The target was a NUDIX hydrolase from Bacillales, with the sequence: MRTRGSAIIIQNDKVAVIKRVRNGDVYYVFPGGGVEHGETPEEATIREAYEELGVVISVIAPFIEVAYNGRQVYFLAQILKGEFGTGEGEEFQNNGNGRGTYEPMWIDLDLLSTLNIKPQEVAEVLHRKAAGTGLN

The starting design was an 85-residue minibinder: MTLVEKIKKFARELLKKFEENSPDEILEAFKDFFEKNFDEMTIKDIQFFVQARKLFLEYEYEYYFGDGGGGLKKAKKKLLKFLKQ

A model of the two together, with the target as the first chain:
């Protein structure tokens, strides 16, 4: 199974996600993707943020690691430059049959629990921290 | 001590060490702080932390690559003002 790197980007009480609509299913994922040969999870996360969001990020620290069809590492990150939503990656260029749609967006952290976030474990951590109790 | 107070103290001590020309891994110091305090941090704490780091790195940039004038003084003033809140 391939390791994945993903970004947790928080600003203005919102988190960056990608809305997916495929075959009538609506779900949300964090910007990220599979680690390629010769790449660290941090490097994969930076590459995917550029491809999917159109931004250059700084990876600050590991945020959480989960087991979800392999190892998934989520990194706290900050946008350095670029305009959010201007991604030019393969996902945006292949709007063809069966792939569904990709829509980068900012979601209010207090609304996260109302959305079909994948993986749910990460959404639960963010929700608890948004409620002011922090992760125990 | 609140997490914001911990972040302010951390950032001020790091600034003192940086200006005393101590060997310094600014990025690693912020990473280590986050990892050690992750369980206690709320979203508000994380946003404050991320902003503190941003302002610190802007100051560091001016320190090494600025023209030695108003940019450095401005960056330091902005960082210190933020840490006083």
């Amino acid at each position: 199974m391939r390791t994945r790197g993903s970004a947790i980007i928080i600003q203005n009480d919102k988190v960056a996600v990608i809305k997916r609509v495929r075959n009538g299913d609506v779900y949300y994922v964090f910007p990220g993707g599979g680690v390629e040969h010769g790449e660290t999870p941090e490097e994969a996360t930076i590459r995917e943020a550029y491809e999917e969001l159109g931004v250059v990020i700084s990876v600050i620290a590991p945020f959480i690691e989960v087991a979800y069809n392999g190892r998934q590492v989520y990194f706290l990150a900050q946008i350095l430059k670029g305009e959010f939503g201007t991604g030019e990656g393969e996902e945006f260029q292949n709007n063809g049959n069966g792939r569904g749609t990709y829509e980068p967006m900012w979601i209010d952290l207090d609304l996260l629990s109302t959305l079909n976030i994948k993986p749910q474990e990460v959404a639960e951590v963010l929700h608890r921290k948004a409620a002011g109790t922090g992760l125990n | 001590m609140t997490l914001v107070e911990k972040i302010k103290k951390f950032a001020r001590e790091l600034l003192k060490k940086f200006e005393e020309n101590s060997p310094d891994e600014i990025l690693e110091a912020f990473k280590d702080f986050f990892e050690k305090n992750f369980d206690e941090m709320t979203i508000k704490d994380i946003q404050f932390f991320v902003q503190a780091r941003k302002l610190f790195l802007e100051y560091e940039y001016e320190y090494y690559f600025g023209d030695g004038g108003g940019g450095l003084k401005k960056a330091k003033k902005k960082l210190l003002k933020f840490l006083k809140q």

All structures and effects on binding described here were computed by a predictive model, not measured in a laboratory.

The first variant combined D24K, F49L and R53H. Binder R53 hydrogen-bonded to target S58 and rested on I60, binder F49 grazed I60, and binder D24 made no lasting contact. The substitutions were predicted to reduce affinity sharply. H53 kept target I60 and bonded to Q78 instead, L49 lost contact, and binder E35 no longer pressed against target P62. No single substitution could be blamed.

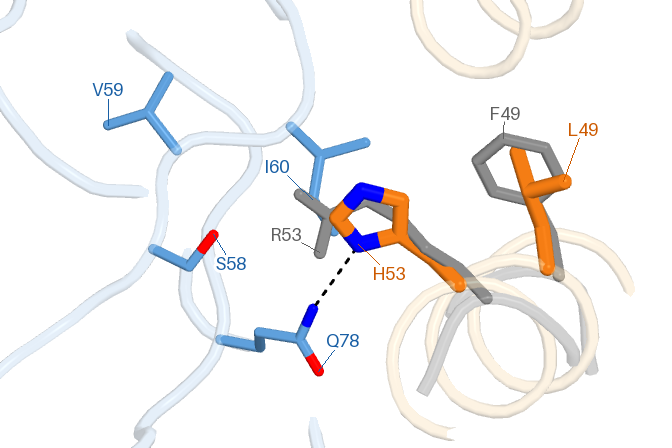
R53H and F49L, with old side chains in gray, new ones in orange, and target S58, V59, I60 and Q78 in blue. Only one of the repeated predictions is pictured each time, with dashes for its possible hydrogen bonds; the text goes by what most predictions agree on, which may be fewer bonds.

Again from the starting design, R53H was combined with E28K and G66E, both at positions without steady target contact. This time the predicted binding improved, and all three were carried forward. H53 again bonded to target Q78, while binder F49 settled onto target I60 and L76, and binder I46 onto target K129. Since both variants contained R53H, the accompanying substitutions probably made the difference, perhaps through keeping or losing the F49 ring.

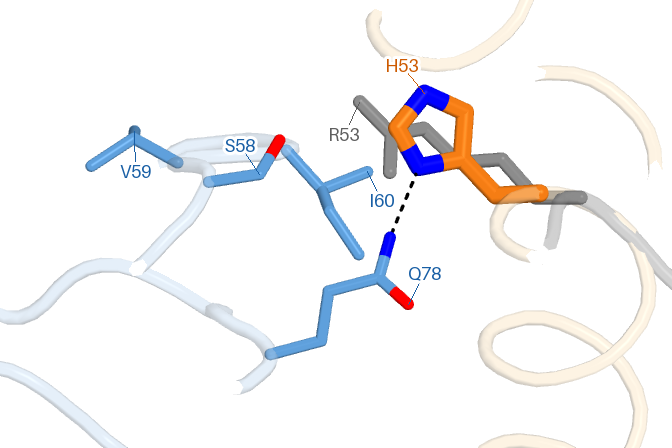
R53H beside target S58, V59, I60 and Q78.

L27N, F34L and F38Y altered the binder's second helix. L27 skimmed target V59 and I60, F34 lay against target A61, F63 and L76, and F38 against target F63 and K129. The predicted effect was a severe impairment. The model could not place the variant reliably, so its contacts were unknown. Leucine may have underfilled the space of F34, or the tyrosine hydroxyl may have fitted poorly.

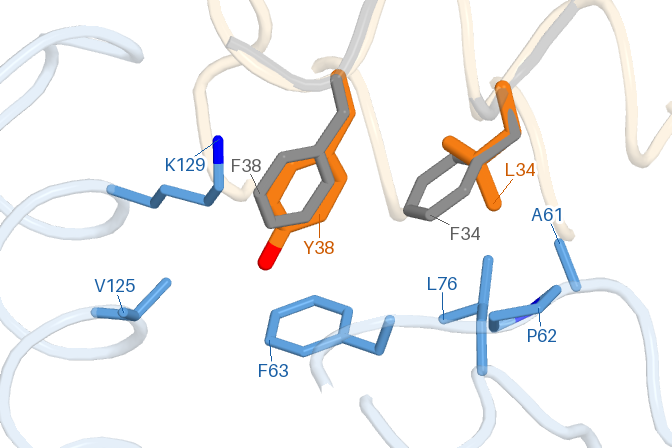
F38Y and F34L overlaid on the earlier design's pose, near target A61, F63, L76 and K129.

The next variant carried L27E, E35Q and F49H. Binder L27 and E35 touched the target only lightly, whereas F49 covered target I60 and L76. According to the model, this set probably lowered affinity greatly. Q35 gained packing against target P62, but E27 only brushed target V59, and H49 only I60. A polar histidine was plausibly a poor partner for two aliphatic side chains.

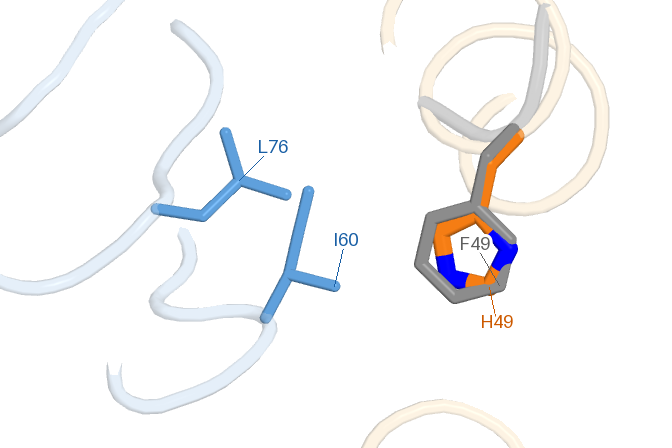
F49H beside target I60 and L76.

K31H, E40M and V50R came next. Binder K31 leaned on target A61 and P62, V50 sat among target I60, L76 and Q78, and binder E40 had no steady partner. In silico, affinity fell steeply, and no dependable pose emerged. Forcing a long, charged arginine into the largely nonpolar site of V50 was a likely cause, though it was not tested alone.

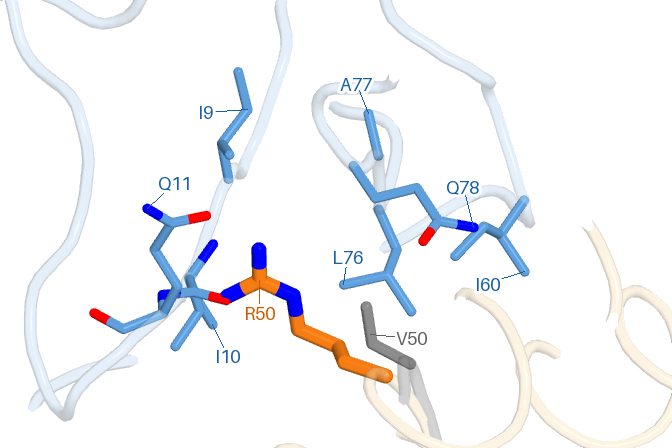
V50R overlaid on the earlier design's pose, near target I10, I60, L76 and Q78.

Another variant joined K31L, I43D and K54Q. Binder I43 nestled among target I10, L109, K129 and A130, with a backbone hydrogen bond to K129. K31 met target A61 and P62, and K54 met target Q78. Together the substitutions weakened predicted affinity drastically, leaving the binding mode uncertain. Burying a carboxylate costs it its contact with water, which made I43D the leading suspect.

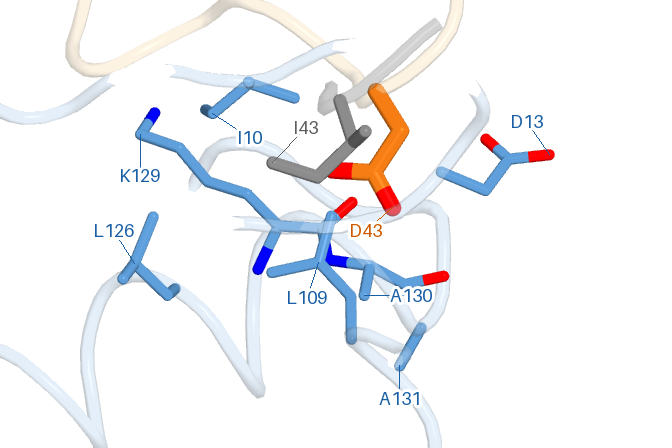
I43D overlaid on the earlier design's pose, near target I10, L109, K129 and A130.

K31Q, T42L and Q47A were then tried together. Binder Q47 touched target I10 and hydrogen-bonded to D13 and to the backbone of N12 and D13. T42 rested on target G132, and K31 on target A61 and P62. The substitutions were predicted to reduce affinity substantially. Q31 kept the same partners and L42 added target K129 and T133, but A47 held nothing. The lost hydrogen bonds probably outweighed the added packing.

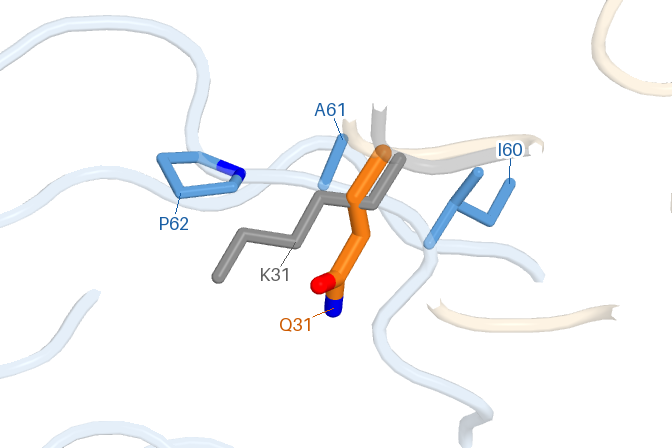
K31Q beside target I60, A61 and P62.

F65K, made alone, changed a binder loop residue with no steady target contact. Predicted binding improved relative to the best design so far, and the substitution was kept. K65 did not engage the target either, so contacts did not explain the gain. Lysine may simply have suited that loop better than a hydrophobic ring.

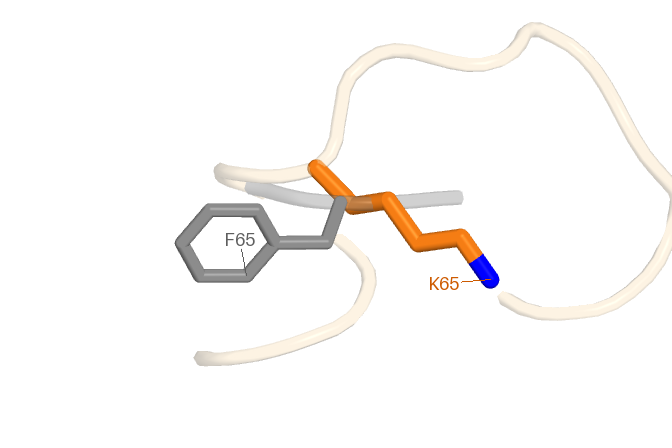
F65K, with no target residue close enough to be drawn.

F49L, V50I and Y63F all lay in the binder's third helix. F49 and V50 shared target I60 and L76, V50 also reached target Q78, and binder Y63 had no regular partner. The model indicated a probable impairment. I50 retained the partners of valine, while L49 lost contact, as it had in the first variant. Leucine apparently lacked the reach of the ring.

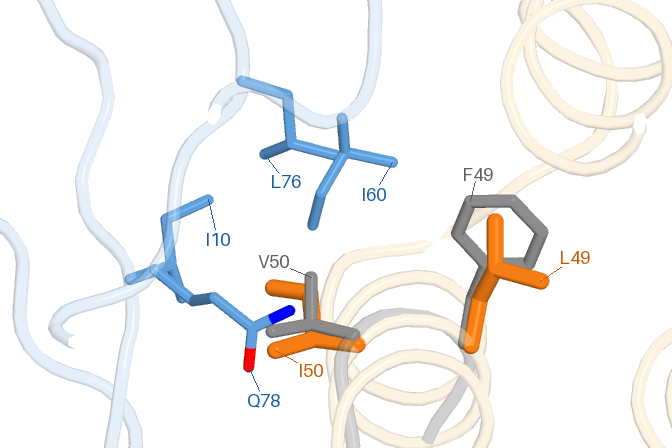
V50I and F49L beside target I10, I60, L76 and Q78.

K31G removed the binder side chain that lay along target A61 and P62. Per the model, it probably lowered affinity. G31 made only glancing contact with target I60 and A61. Lost packing could explain the decline, as could the tendency of glycine to destabilize a helix.

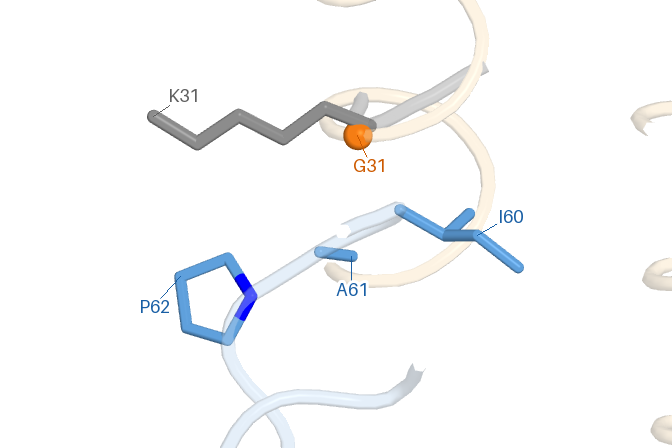
K31G beside target I60, A61 and P62.

V50I was next tested by itself, adding one carbon to the side chain seated among target I60, L76 and Q78. In silico, it lowered affinity. I50 kept those neighbors, but binder F49 lost its packing against target L76. This suggested a snug site, where even a conservative enlargement could disturb the adjacent residue.

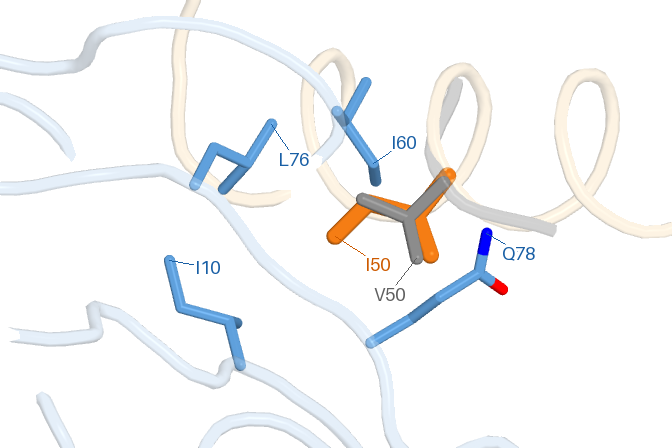
V50I beside target I10, I60, L76 and Q78.

K31R, K36E and K54Y replaced three binder lysines. K31 contacted target A61 and P62, K54 contacted target Q78, and K36 had no stable contact. The combination improved predicted affinity and became the best design so far. R31 formed a salt bridge with target E42, hydrogen-bonded to the backbone of V59 and I60, and lay against I60 and A61. Y54 spanned target Q78 and L80, while binder E36 remained unengaged. Arginine's multiple hydrogen-bond donors and tyrosine's broad ring may both have helped, but their contributions were not separated.

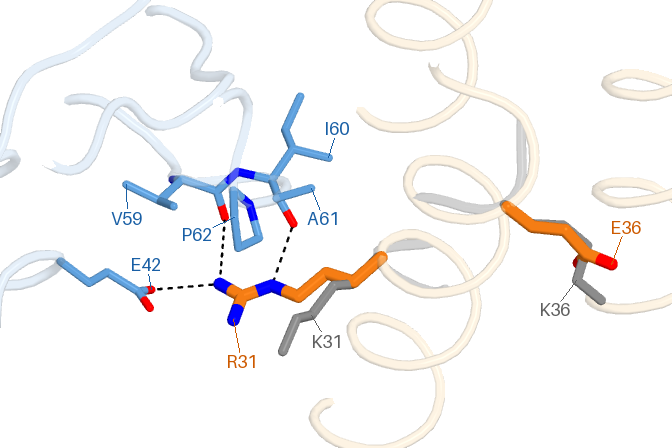
K31R and K36E, shown with target E42, V59, I60, A61 and P62.

On that background came Q47M, H53Y and L57N. Binder Q47 bonded to target N12 and D13, H53 bonded to target Q78, and L57 grazed target S58, Q78 and L80. The substitutions were predicted to reduce affinity. M47 kept only target I10 and Y53 only target I60, N57 made no lasting contact, and binder Y54 slipped off target L80. Packing alone seemed unable to replace the hydrogen bonds.

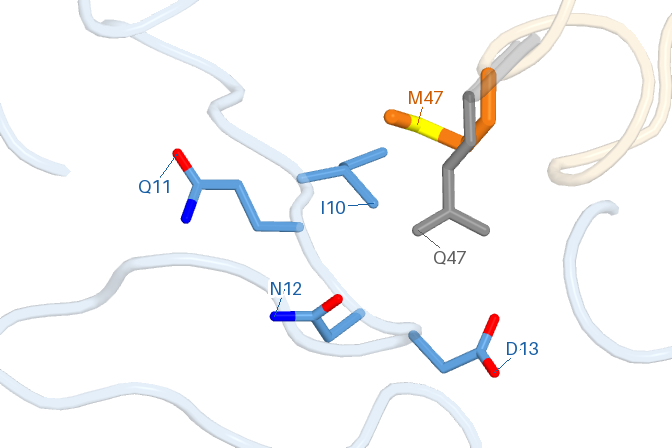
Q47M beside target I10, Q11, N12 and D13.

E40I changed a binder glutamate that lightly brushed target G134 and L135. Predicted binding was essentially unchanged relative to the best design so far, so E40 stayed. I40 did settle against target L135, but a contact so near the end of the target chain, which is often mobile, may have been worth little.

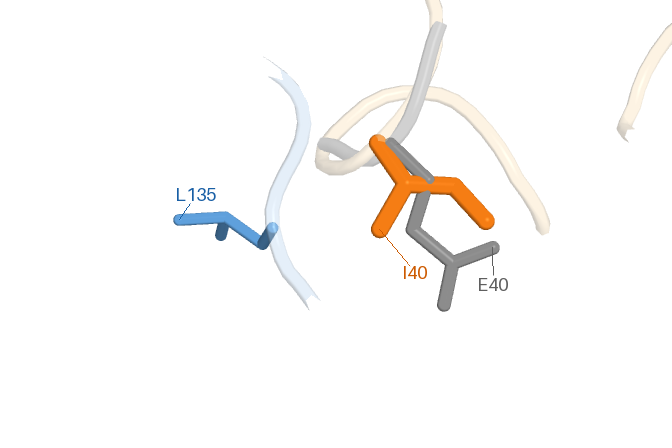
E40I beside target L135.

R31Q, E40S and F49A each shortened a binder side chain. R31 held target E42 and the backbone of V59 and I60, E40 skimmed the target's tail, and F49 rested on target L76. The computed result was a large impairment. Q31 only grazed target I60 and A61, S40 and A49 had no steady partners, and binder F34 shifted from target F63 to I60. Losing the arginine's polar bonds along with the ring probably accounted for much of the drop.

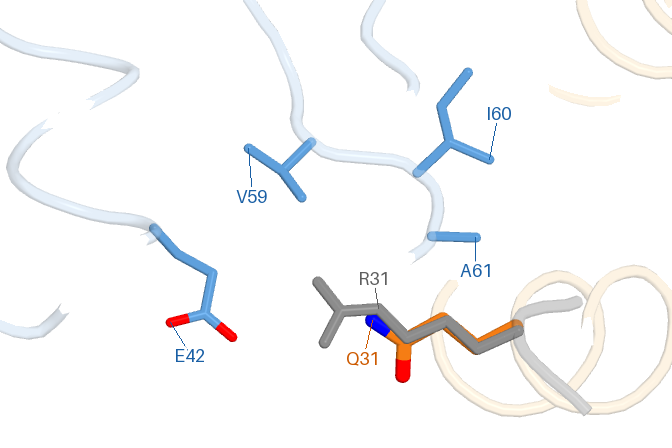
R31Q beside target E42, V59, I60 and A61.

T2Q, I43L and H53I followed. Binder T2 had no regular contact, I43 filled the site between target I10, L109, K129 and A130, and H53 met target I60 and Q78. By the model's estimate, the set probably lowered affinity. L43 lost target I10, I53 could not bond to target Q78, and binder Y54 left target L80. New packing of binder I46 on target F63 and binder Q47 on target Q11 apparently did not compensate. Side-chain shape at 43, polarity at 53, or both may have mattered.

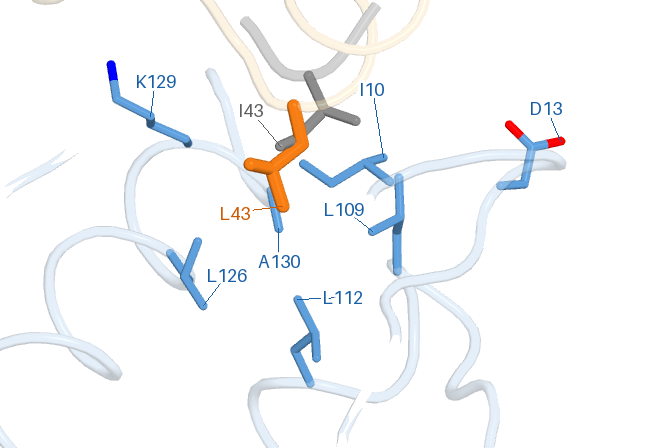
I43L beside target I10, L109, K129 and A130.

A further variant combined R31I, M41W and I43Q. Binder R31 paired with target E42, M41 bonded through its backbone to target K129, and I43 lay against target I10, L109, K129 and A130. In silico, affinity dropped far, and the model found no trustworthy placement. Removing a charge from a polar site and putting an amide into a nonpolar one were both plausible causes, as was the bulk of tryptophan.

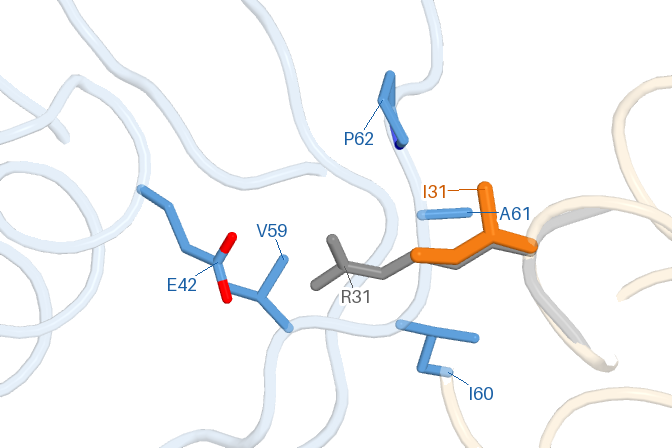
R31I overlaid on the earlier design's pose, near target E42, V59, I60 and A61.

T42A, Q47N and F49Y were also tried together. Binder T42 now touched target T133, Q47 bonded to target N12 and D13, and F49 lay on target L76. Modelled affinity weakened severely, and the pose was too uncertain to assign contacts. The shorter asparagine may have failed to reach the target loop, or the tyrosine hydroxyl may have been ill suited to its nonpolar surroundings.

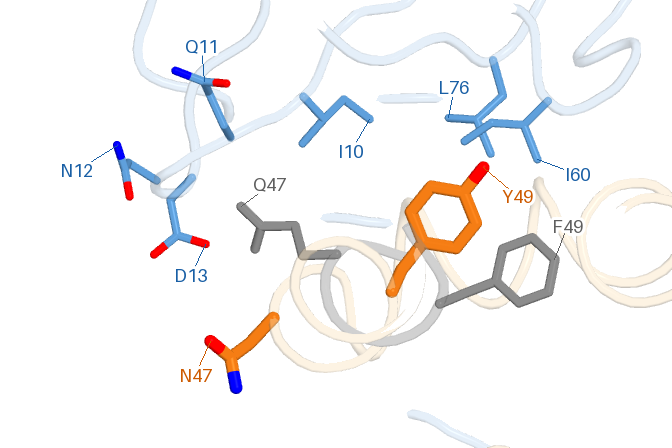
Q47N and F49Y overlaid on the earlier design's pose, near target I10, N12, D13, I60 and L76.

The best design overall carried E28K, K31R, K36E, R53H, K54Y, F65K and G66E. It had a confidently modelled interface and was predicted to bind far better than the starting design.

Its sequence was: MTLVEKIKKFARELLKKFEENSPDEILKAFRDFFEENFDEMTIKDIQFFVQAHYLFLEYEYEYYKEDGGGGLKKAKKKLLKFLKQ

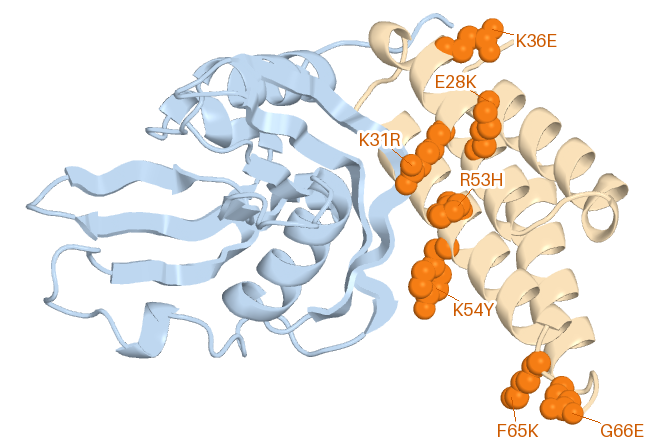
The final complex, with the target in pale blue, the binder in pale orange, and side chains that differ from the start as orange spheres.

On this target, the predictions favored a closely fitted hydrophobic center. Binder F34 and F38 together covered target A61, F63, L76 and K129, while binder I46, F49 and V50 gathered around target L76. Position 50 did better with valine than with isoleucine. Binder I43 filled the site beside target I10 and L109. Every variant that replaced I43 or F49 fared worse, although each carried other substitutions too.

Around that center, the predictions favored polar side chains able to reach specific partners: arginine at binder position 31 for target E42 and the V59 and I60 backbone, glutamine at 47 for target N12 and D13, histidine at 53 for target Q78, and tyrosine at 54 across target Q78 and L80. These preferences were inferred from grouped substitutions. The only gain traced to a single change was lysine at 65, away from the interface.

The predictions argued against charged or polar residues in the hydrophobic center, smaller replacements for its rings, extra bulk at binder position 50, glycine at 31, and trading hydrogen bonds for packing. Added hydrophobic contact with the target's tail brought no clear predicted benefit.